Scientist: The target is a SmpA/OmlA domain-containing lipoprotein from Flavobacteriaceae, possibly just one domain of it.

Its sequence is: MINENELKGKTKTEVLKLLGTPFKGAITNVWTYKKGSSNELEAEITVYFDPENGKVLLTDCETV

The starting design is an 84-residue minibinder: SPPPSLRLFVMAVEVTAAGRRYRAELYAIPEGAVVEVRPLDGEEDRRSRLLRILIREAFSGRRPASSVSAAEIEAKVRKFAAQL

Predicted structure:
């Protein structure tokens, strides 16, 4: 499970090491990951990077 | 910033988040929906600028404006402001 607070402040390189290549948005400041769950509906996690310093500002999770 | 070439006002939502009052406006555009957020009191600072950018990104998809509710806008504004 991705802990949203653990990503805040991480660089793009650090997020790549933790989560791998996003399925969408890798050349932008908004990266989307698919999160499969064996006991819940599929979810998408969006990682928002600060355009000024390139570090994670926040993450958001939505059920698809 | 330049206005979109065509947009129709749908609704406005006032949200107090992280100690500041915001106005979020939902517009229908040919590409779907856009949500514009601005502070009600005072000028935009770094936090409110980031909130505007991120909320715009969060709603920038090919979803129609009719599928966006006031409750969803409030929830996103509060969530994002608390994390910024």
């Amino acid at each position: 499970m991705i802990n949203e607070n653990e990503l805040k402040g991480k660089t793009k390189t650090e997020v790549l090491k933790l989560l791998g290549t996003p399925f969408k948005g890798a050349i932008t400041n908004v990266w989307t990951y698919k999160k499969g769950s064996s006991n819940e509906l599929e979810a998408e996690i969006t990682v928002y990077f600060d355009p000024e310093n390139g570090k994670v500002l926040l993450t958001d999770c939505e059920t698809v | 910033s330049p206005p979109p070439s065509l947009r129709l006002f749908v609704m406005a939502v006032e949200v107090t988040a992280a100690g500041r009052r915001y106005r979020a406006e939902l517009y229908a555009i040919p590409e779907g929906a856009v949500v514009e957020v601005r502070p009600l009191d005072g000028e935009e600072d770094r936090r409110s600028r980031l909130l505007r950018i991120l909320i715009r990104e969060a709603f920038s998809g090919r979803r129609p404006a009719s599928s966006v509710s006031a409750a969803e806008i409030e929830a996103k504004v509060r969530k994002f402001a608390a994390q910024l």

What is the site like?

Colleague: It lies mostly on the target's strands, where Val30, Tyr48, Leu57 and Leu58 form a largely hydrophobic patch with the loop residue Pro51. Acidic residues flank it: Asp50 and Glu52 in one cluster, Asp60 and Glu62 in another. Two binder helices cover it. Every structure and outcome here is a computed prediction, untested by experiment.

Scientist: Take L54A+L84M. In the binder's first helix, Leu54 packs against target Tyr48 and Leu58, while the terminal Leu84 rests on target Leu57 and Leu58. What happens?

Colleague: That variant ranks far better and becomes the parent sequence. Ala54 only grazes its old partners, and Met84 keeps both leucines. Binder Leu50 gains target Asp50, binder Glu57 gains Tyr48, and binder Gln83 hydrogen-bonds to the Thr59 backbone. A smaller side chain may let the helix settle closer, though either replacement could be responsible.

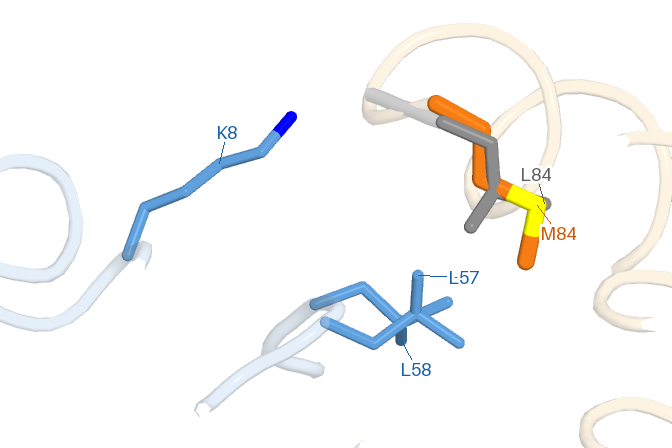
L84M beside target Lys8, Leu57 and Leu58, with the old side chain gray, the new one orange and target residues blue. Dashes in these pictures mark polar contacts in a single prediction; some don't hold up in repeat predictions, and the text doesn't count them.

Scientist: What about L50K+F80H? Binder Leu50 touches target Asp50, Pro51 and Leu57, and Phe80, in the second helix, lies against target Tyr48, Leu58 and Asp60.

Colleague: It ranks far worse, with no reliable placement on the target. Histidine may cover the hydrophobic patch less well than phenylalanine, but the two effects can't be separated.

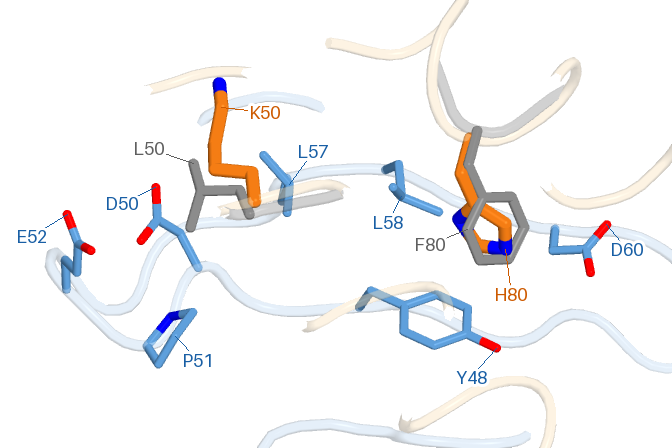
L50K+F80H laid onto the parent's pose, near target Tyr48, Asp50, Leu57 and Leu58.

Scientist: And R49I+E57H+K79D+M84E?

Colleague: Binder Arg49 and Lys79 form salt bridges with target Glu52 and Asp60. Binder Glu57 touches Val30 and Tyr48, and Met84 the two leucines. The combination is expected to hurt badly, and its pose is uncertain. Trading two positive charges for neutral or negative ones, and adding another acid, probably suits this acidic site poorly.

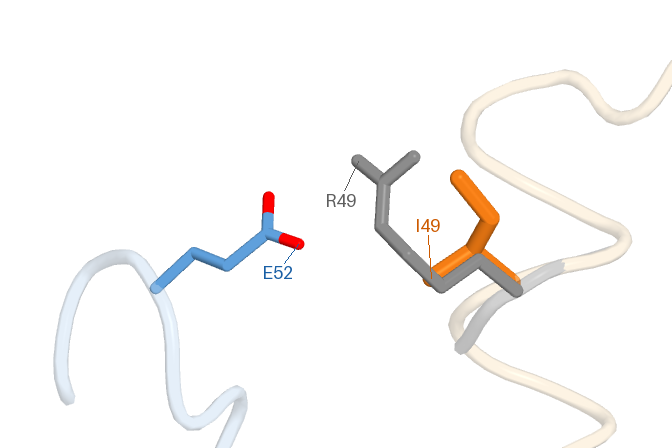
R49I laid onto the parent's pose, beside target Glu52.

Scientist: L50K+F80Y changes the leucine beside target Pro51 and the ring against target Tyr48. How does it fare?

Colleague: Far worse than the parent sequence. No dependable pose emerges, so there are no contacts to show whether the lysine, the added hydroxyl or their pairing is responsible.

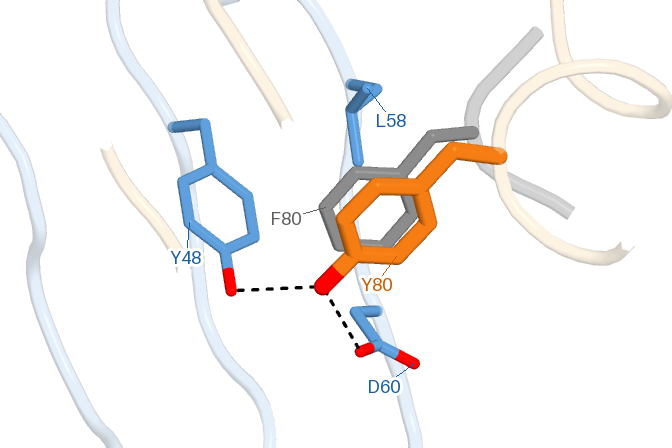
F80Y with target Tyr48, Leu58 and Asp60.

Scientist: Consider L50R+A54H+K79S+F80L. Leu50 and Phe80 sit on the hydrophobic patch, Ala54 skims it, and Lys79 pairs with target Asp60.

Colleague: This also ranks far worse and has no convincing pose. Histidine might crowd position 54, while serine gives up a charge and leucine an aromatic face.

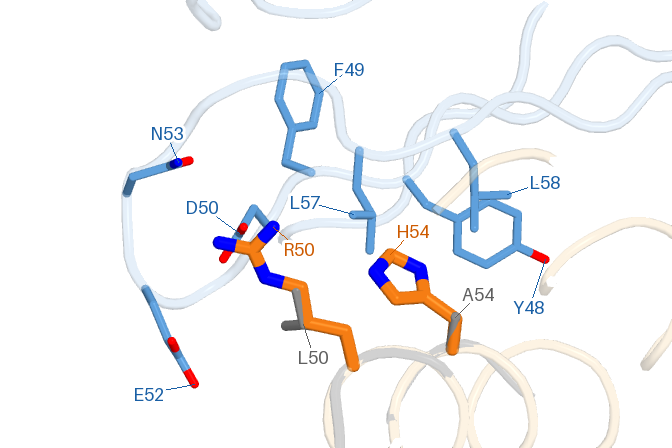
L50R+A54H laid onto the parent's pose, near target Tyr48, Asp50, Glu52 and Leu58.

Scientist: What does A58P+F80Y do? Binder Ala58 just brushes target Tyr48, which Phe80 packs against.

Colleague: It ranks worse. Tyr80 keeps the ring's packing and adds hydrogen bonds to target Tyr48 and Asp60. Pro58 still only brushes Tyr48, and binder Leu50 loses target Asp50. Proline may strain the first helix, or burying the hydroxyl may cost more than its bonds repay.

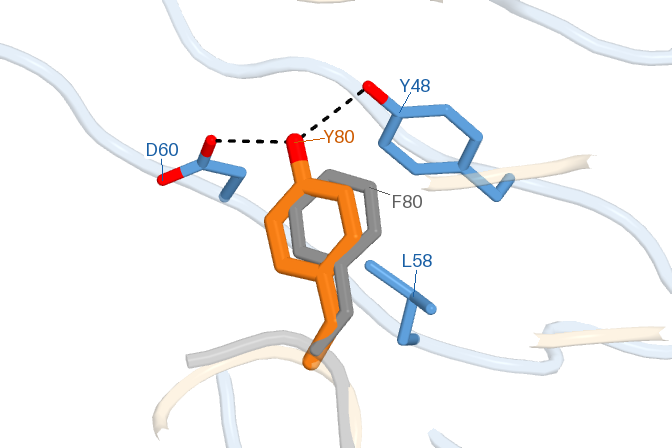
F80Y beside target Tyr48, Leu58 and Asp60.

Scientist: How about I55S+A58L+A75S+M84L?

Colleague: Binder Ile55 and Ala75 have no lasting target contact, Ala58 grazes Tyr48, and Met84 covers the leucine pair. The variant ranks far worse, with its placement unresolved. The starting design also has Leu84, so I suspect the other replacements, which might disturb the binder's own packing.

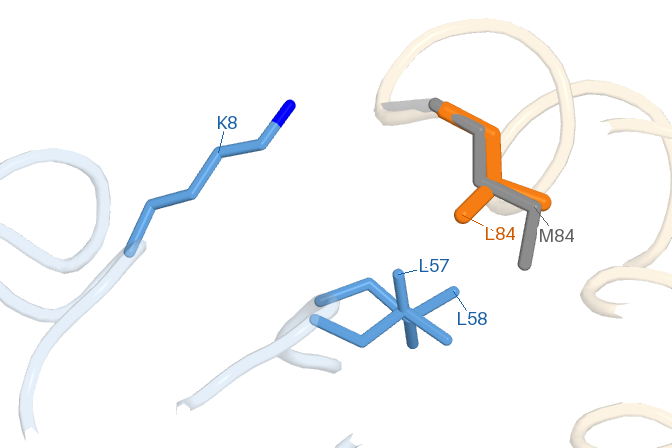
M84L with target Lys8, Leu57 and Leu58.

Scientist: Now L50V+E57F, where binder Leu50 meets target Asp50, Pro51 and Leu57, and binder Glu57 meets Val30 and Tyr48.

Colleague: The pair is expected to hurt considerably. Val50 contacts the target's two leucines, and Phe57 adds target Thr46. Binder Arg62 gains a salt bridge to Glu44, but Arg49 loses its bridge to Glu52 and Phe80 leaves Tyr48. The binder seems to shift at the expense of existing contacts.

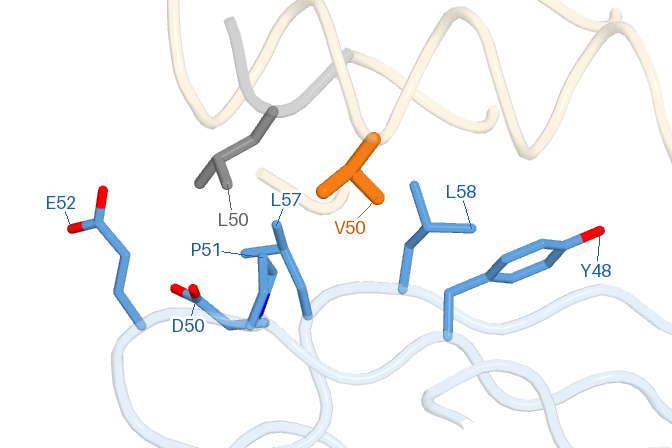
L50V among target Asp50, Pro51, Leu57 and Leu58.

Scientist: And R46H+R49H+L50K+F80T?

Colleague: Binder Arg46 bridges to target Asp50 and Glu52, Arg49 to Glu52, and Leu50 and Phe80 pack on the patch. Replacing all four ranks far worse and leaves no trustworthy pose. Mostly neutral histidines are probably poor substitutes beside acids, and threonine offers much less surface than phenylalanine.

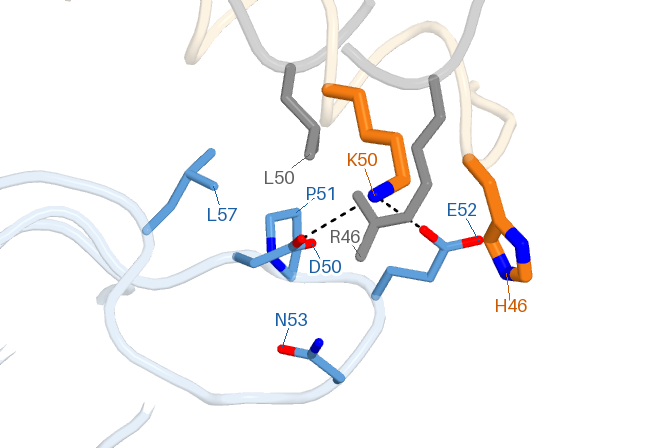
L50K+R46H near target Asp50, Pro51, Glu52 and Leu57.

Scientist: What of L50F+Q83N? Leu50 adjoins target Pro51, while binder Gln83 packs on target Leu58 and makes backbone hydrogen bonds with Lys8 and Thr59.

Colleague: That ranks far worse. Phe50 lies on target Tyr48 and both leucines, away from Asp50 and Pro51, and Asn83 keeps only the Lys8 bond. Binder Lys79 gains a bridge to Glu4, but Lys76 loses target Glu62. Asparagine may be too short, or the ring may displace the helix.

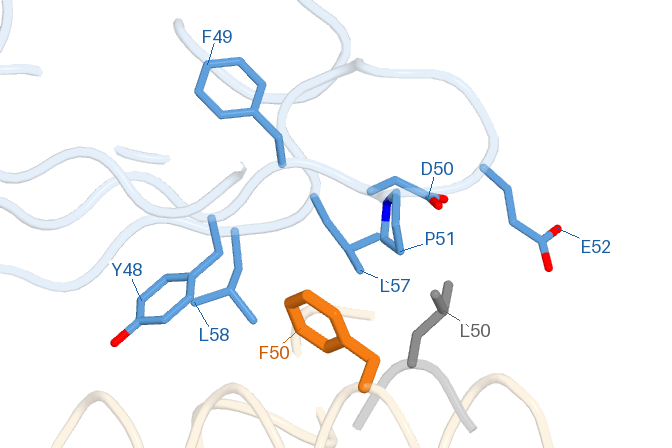
L50F among target Tyr48, Pro51, Leu57 and Leu58.

Scientist: R49K+F80L alters the arginine paired with target Glu52 and the ring on target Tyr48 and Leu58. What is predicted?

Colleague: A far worse ranking and no settled pose. Lysine preserves the charge, so the loss of the broad, flat ring is the likelier cause, though it isn't isolated.

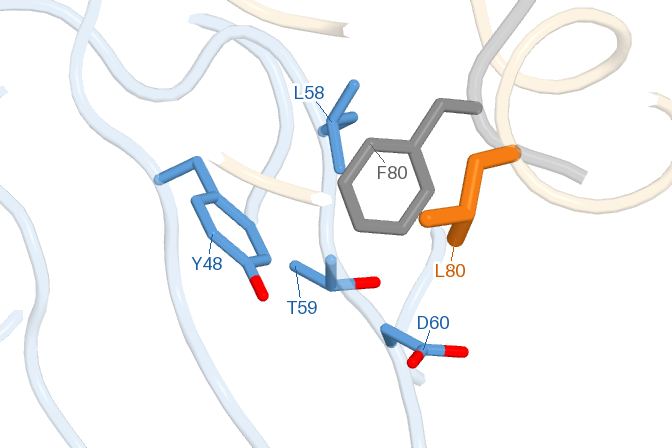
F80L with target Tyr48, Leu58, Thr59 and Asp60.

Scientist: Then L50A+F80W, shrinking the residue on target Leu57 and enlarging the one on target Leu58?

Colleague: It is expected to hurt greatly. Trp80 retains the packing and hydrogen-bonds to target Asp60, but Ala50 hardly reaches Leu57. Although binder Arg49 gains target Asp50, Arg46 loses both salt bridges and Lys76 loses one. The changed bulk may tilt the helices off their charged partners.

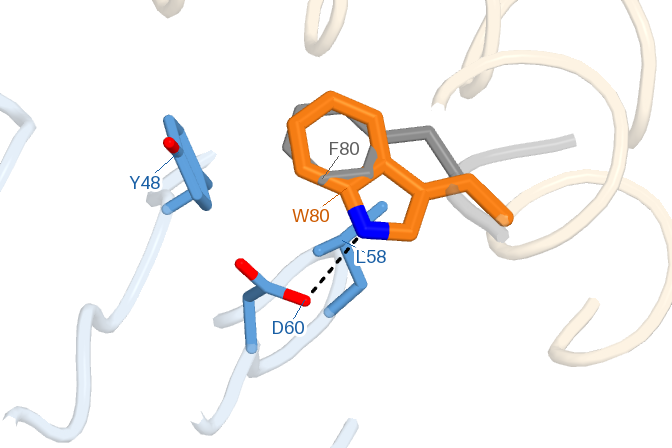
F80W against target Tyr48, Leu58 and Asp60.

Scientist: How does R46K+R49N+E57L+M84D compare? The binder's arginines pair with the Asp50 and Glu52 cluster, its Glu57 touches Val30 and Tyr48, and Met84 covers the leucines.

Colleague: It ranks far worse. Neither Lys46 nor Asn49 holds a target contact. The binder's new Leu57 keeps Val30 and Tyr48, but Asp84 leaves the leucines and only skims target Lys8. Losing both the salt bridges and the terminal hydrophobic contact plausibly explains it.

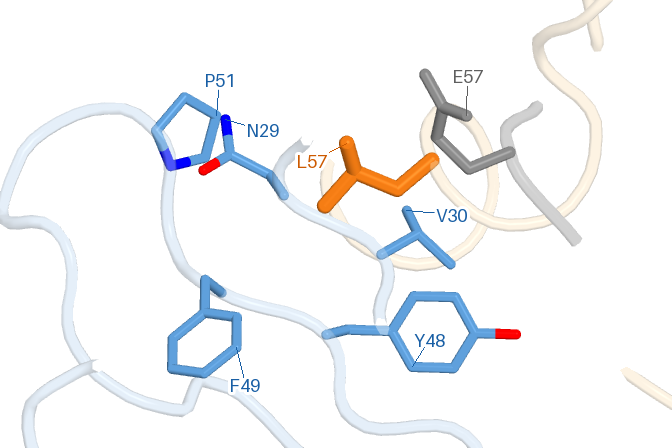
E57L near target Val30, Tyr48 and Pro51.

Scientist: And R46I+L50H+E57Q+M84Q?

Colleague: In the parent sequence, Arg46 bridges to target Asp50 and Glu52, while Leu50, Glu57 and Met84 line the patch. This variant ranks far worse too. Ile46 has no steady partner, His50 keeps only target Leu57, and Gln84 makes glancing contacts. Gln57 retains its packing and hydrogen-bonds to the target's Phe49 backbone, which apparently can't offset those losses.

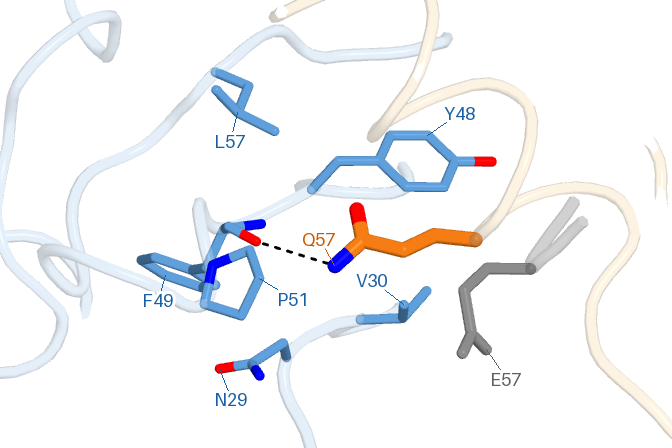
E57Q near target Val30, Tyr48 and Phe49.

Scientist: Take L50W+Q83N, again changing the leucine by target Pro51 and the glutamine bonded to target Lys8 and Thr59.

Colleague: The ranking is far worse. Trp50 spreads over target Tyr48, Pro51 and both leucines and bonds to the Phe49 backbone. However, Asn83 keeps only target Leu58, and binder Arg49 loses Glu52. Extra hydrophobic coverage may not repay the lost polar contacts.

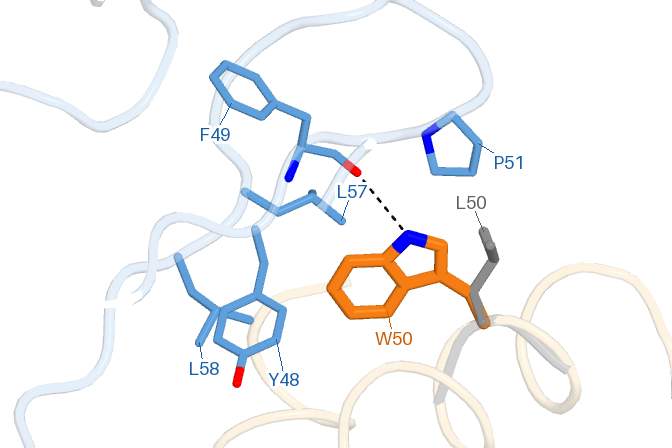
L50W with the old binder laid onto the new pose, near target Tyr48, Phe49, Pro51 and Leu57.

Scientist: What about L50V+K76N? Leu50 packs at the patch's edge, and binder Lys76 bridges to target Asp60 and Glu62.

Colleague: It is expected to hurt severely, and no pose is reliable. Asparagine cannot form those salt bridges, and valine is short and less suited to helices, so both could contribute.

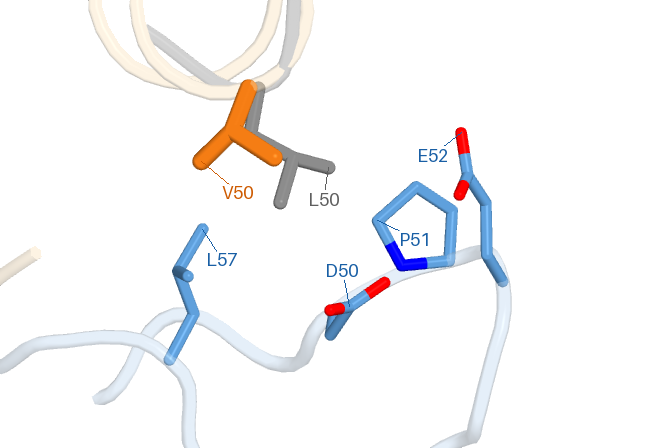
L50V laid onto the parent's pose, near target Asp50, Pro51, Glu52 and Leu57.

Scientist: R46D+F80L replaces the arginine facing target Asp50 and Glu52, along with the ring on target Tyr48. The result?

Colleague: It ranks far worse, without a credible placement. Aspartate would probably repel those acids, and leucine again removes the aromatic face.

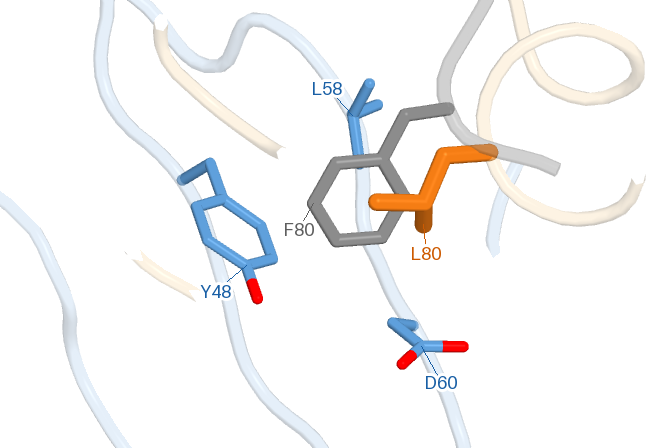
F80L beside target Tyr48, Leu58 and Asp60.

Scientist: And R49W+L50K+E57Q+E72F?

Colleague: Binder Arg49 pairs with target Glu52, Leu50 touches Asp50, Pro51 and Leu57, Glu57 touches Val30 and Tyr48, and Glu72 has no steady partner. The variant ranks better and becomes the parent sequence. Trp49 packs on Pro51 and Glu52. Lys50 bridges to Asp50 and Glu52 while still touching target Leu57, though Arg46 loses Asp50. Gln57 keeps its packing and Phe72 grazes target Glu62. Binder Arg62 and Arg63 gain bridges to target Glu44 and Glu62.

Removing two acids probably suits this surface, and positions 49 and 50 seem to trade roles. The earlier Lys50 variants all replace Phe80 and lack Trp49, which may explain the contrast, but no single replacement can take the credit.

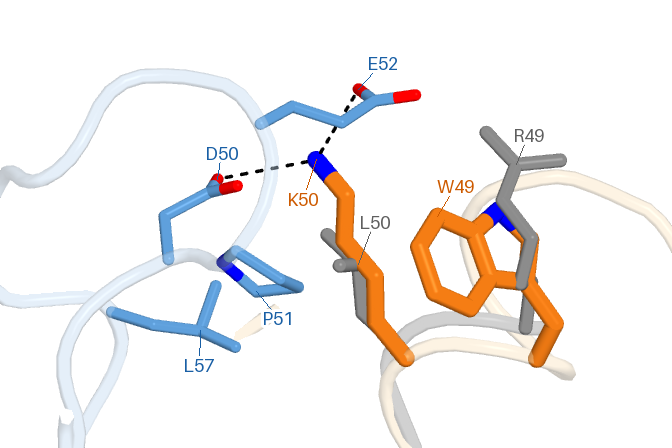
L50K+R49W with target Asp50, Pro51, Glu52 and Leu57.

Scientist: What does R62I+K79I do? The binder's loop residue Arg62 pairs with target Glu44, and its Lys79 with Asp60.

Colleague: It ranks far worse than the new parent sequence, and the pose becomes uncertain. Isoleucine can make neither salt bridge, the likely reason.

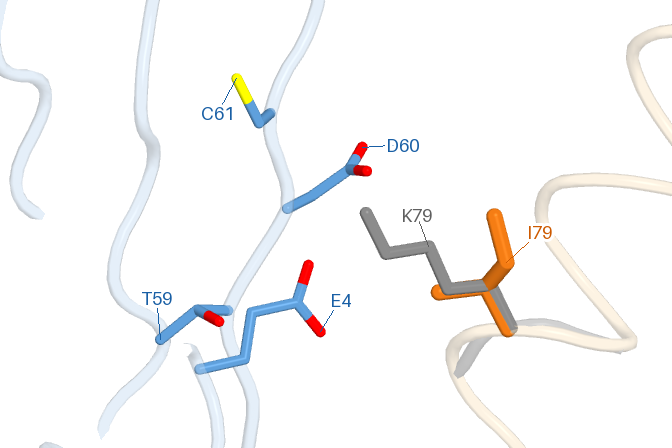
K79I laid onto the parent's pose, near target Glu4, Thr59 and Asp60.

Scientist: Which design is best overall?

Colleague: The one carrying R49W+L50K+L54A+E57Q+E72F+L84M. It ranks far better than the start, and its predicted interface is confident.

Its sequence is: SPPPSLRLFVMAVEVTAAGRRYRAELYAIPEGAVVEVRPLDGEEDRRSWKLRIAIRQAFSGRRPASSVSAAFIEAKVRKFAAQM

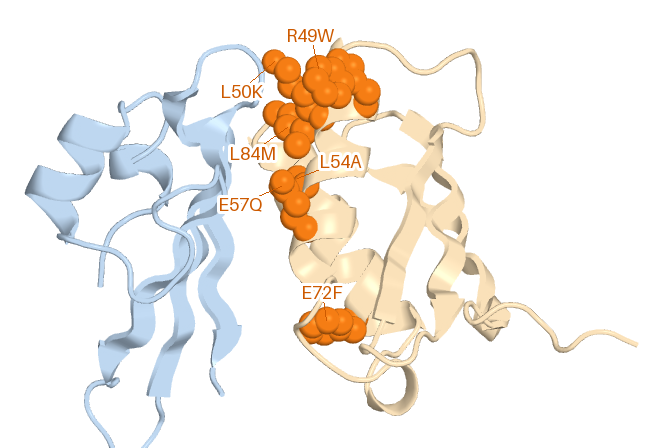
The final complex, with the target pale blue, the binder pale orange and side chains that differ from the start as orange spheres.

Scientist: So what does this target want from a binder?

Colleague: The predictions favor hydrophobic packing bordered by positive charge. Phe80 covers target Tyr48 and Leu58, Met84 touches Leu57, and Trp49 covers Pro51. A small residue fits at binder position 54, with Gln57 against Val30 and Tyr48 and Gln83 reaching the backbone at Lys8 and Thr59.

Long, basic side chains serve the target's acids: Arg46 and Lys50 at the Asp50 and Glu52 cluster, Lys76 and Lys79 at the Asp60 and Glu62 cluster, and Arg62 and Arg63 at Glu44 and Glu62.

The predictions disfavor removing those charges without a substitute, adding acids at binder positions 46, 79 or 84, shortening Gln83, or replacing Phe80. Every variant changes several residues, so these preferences are inferences from combinations.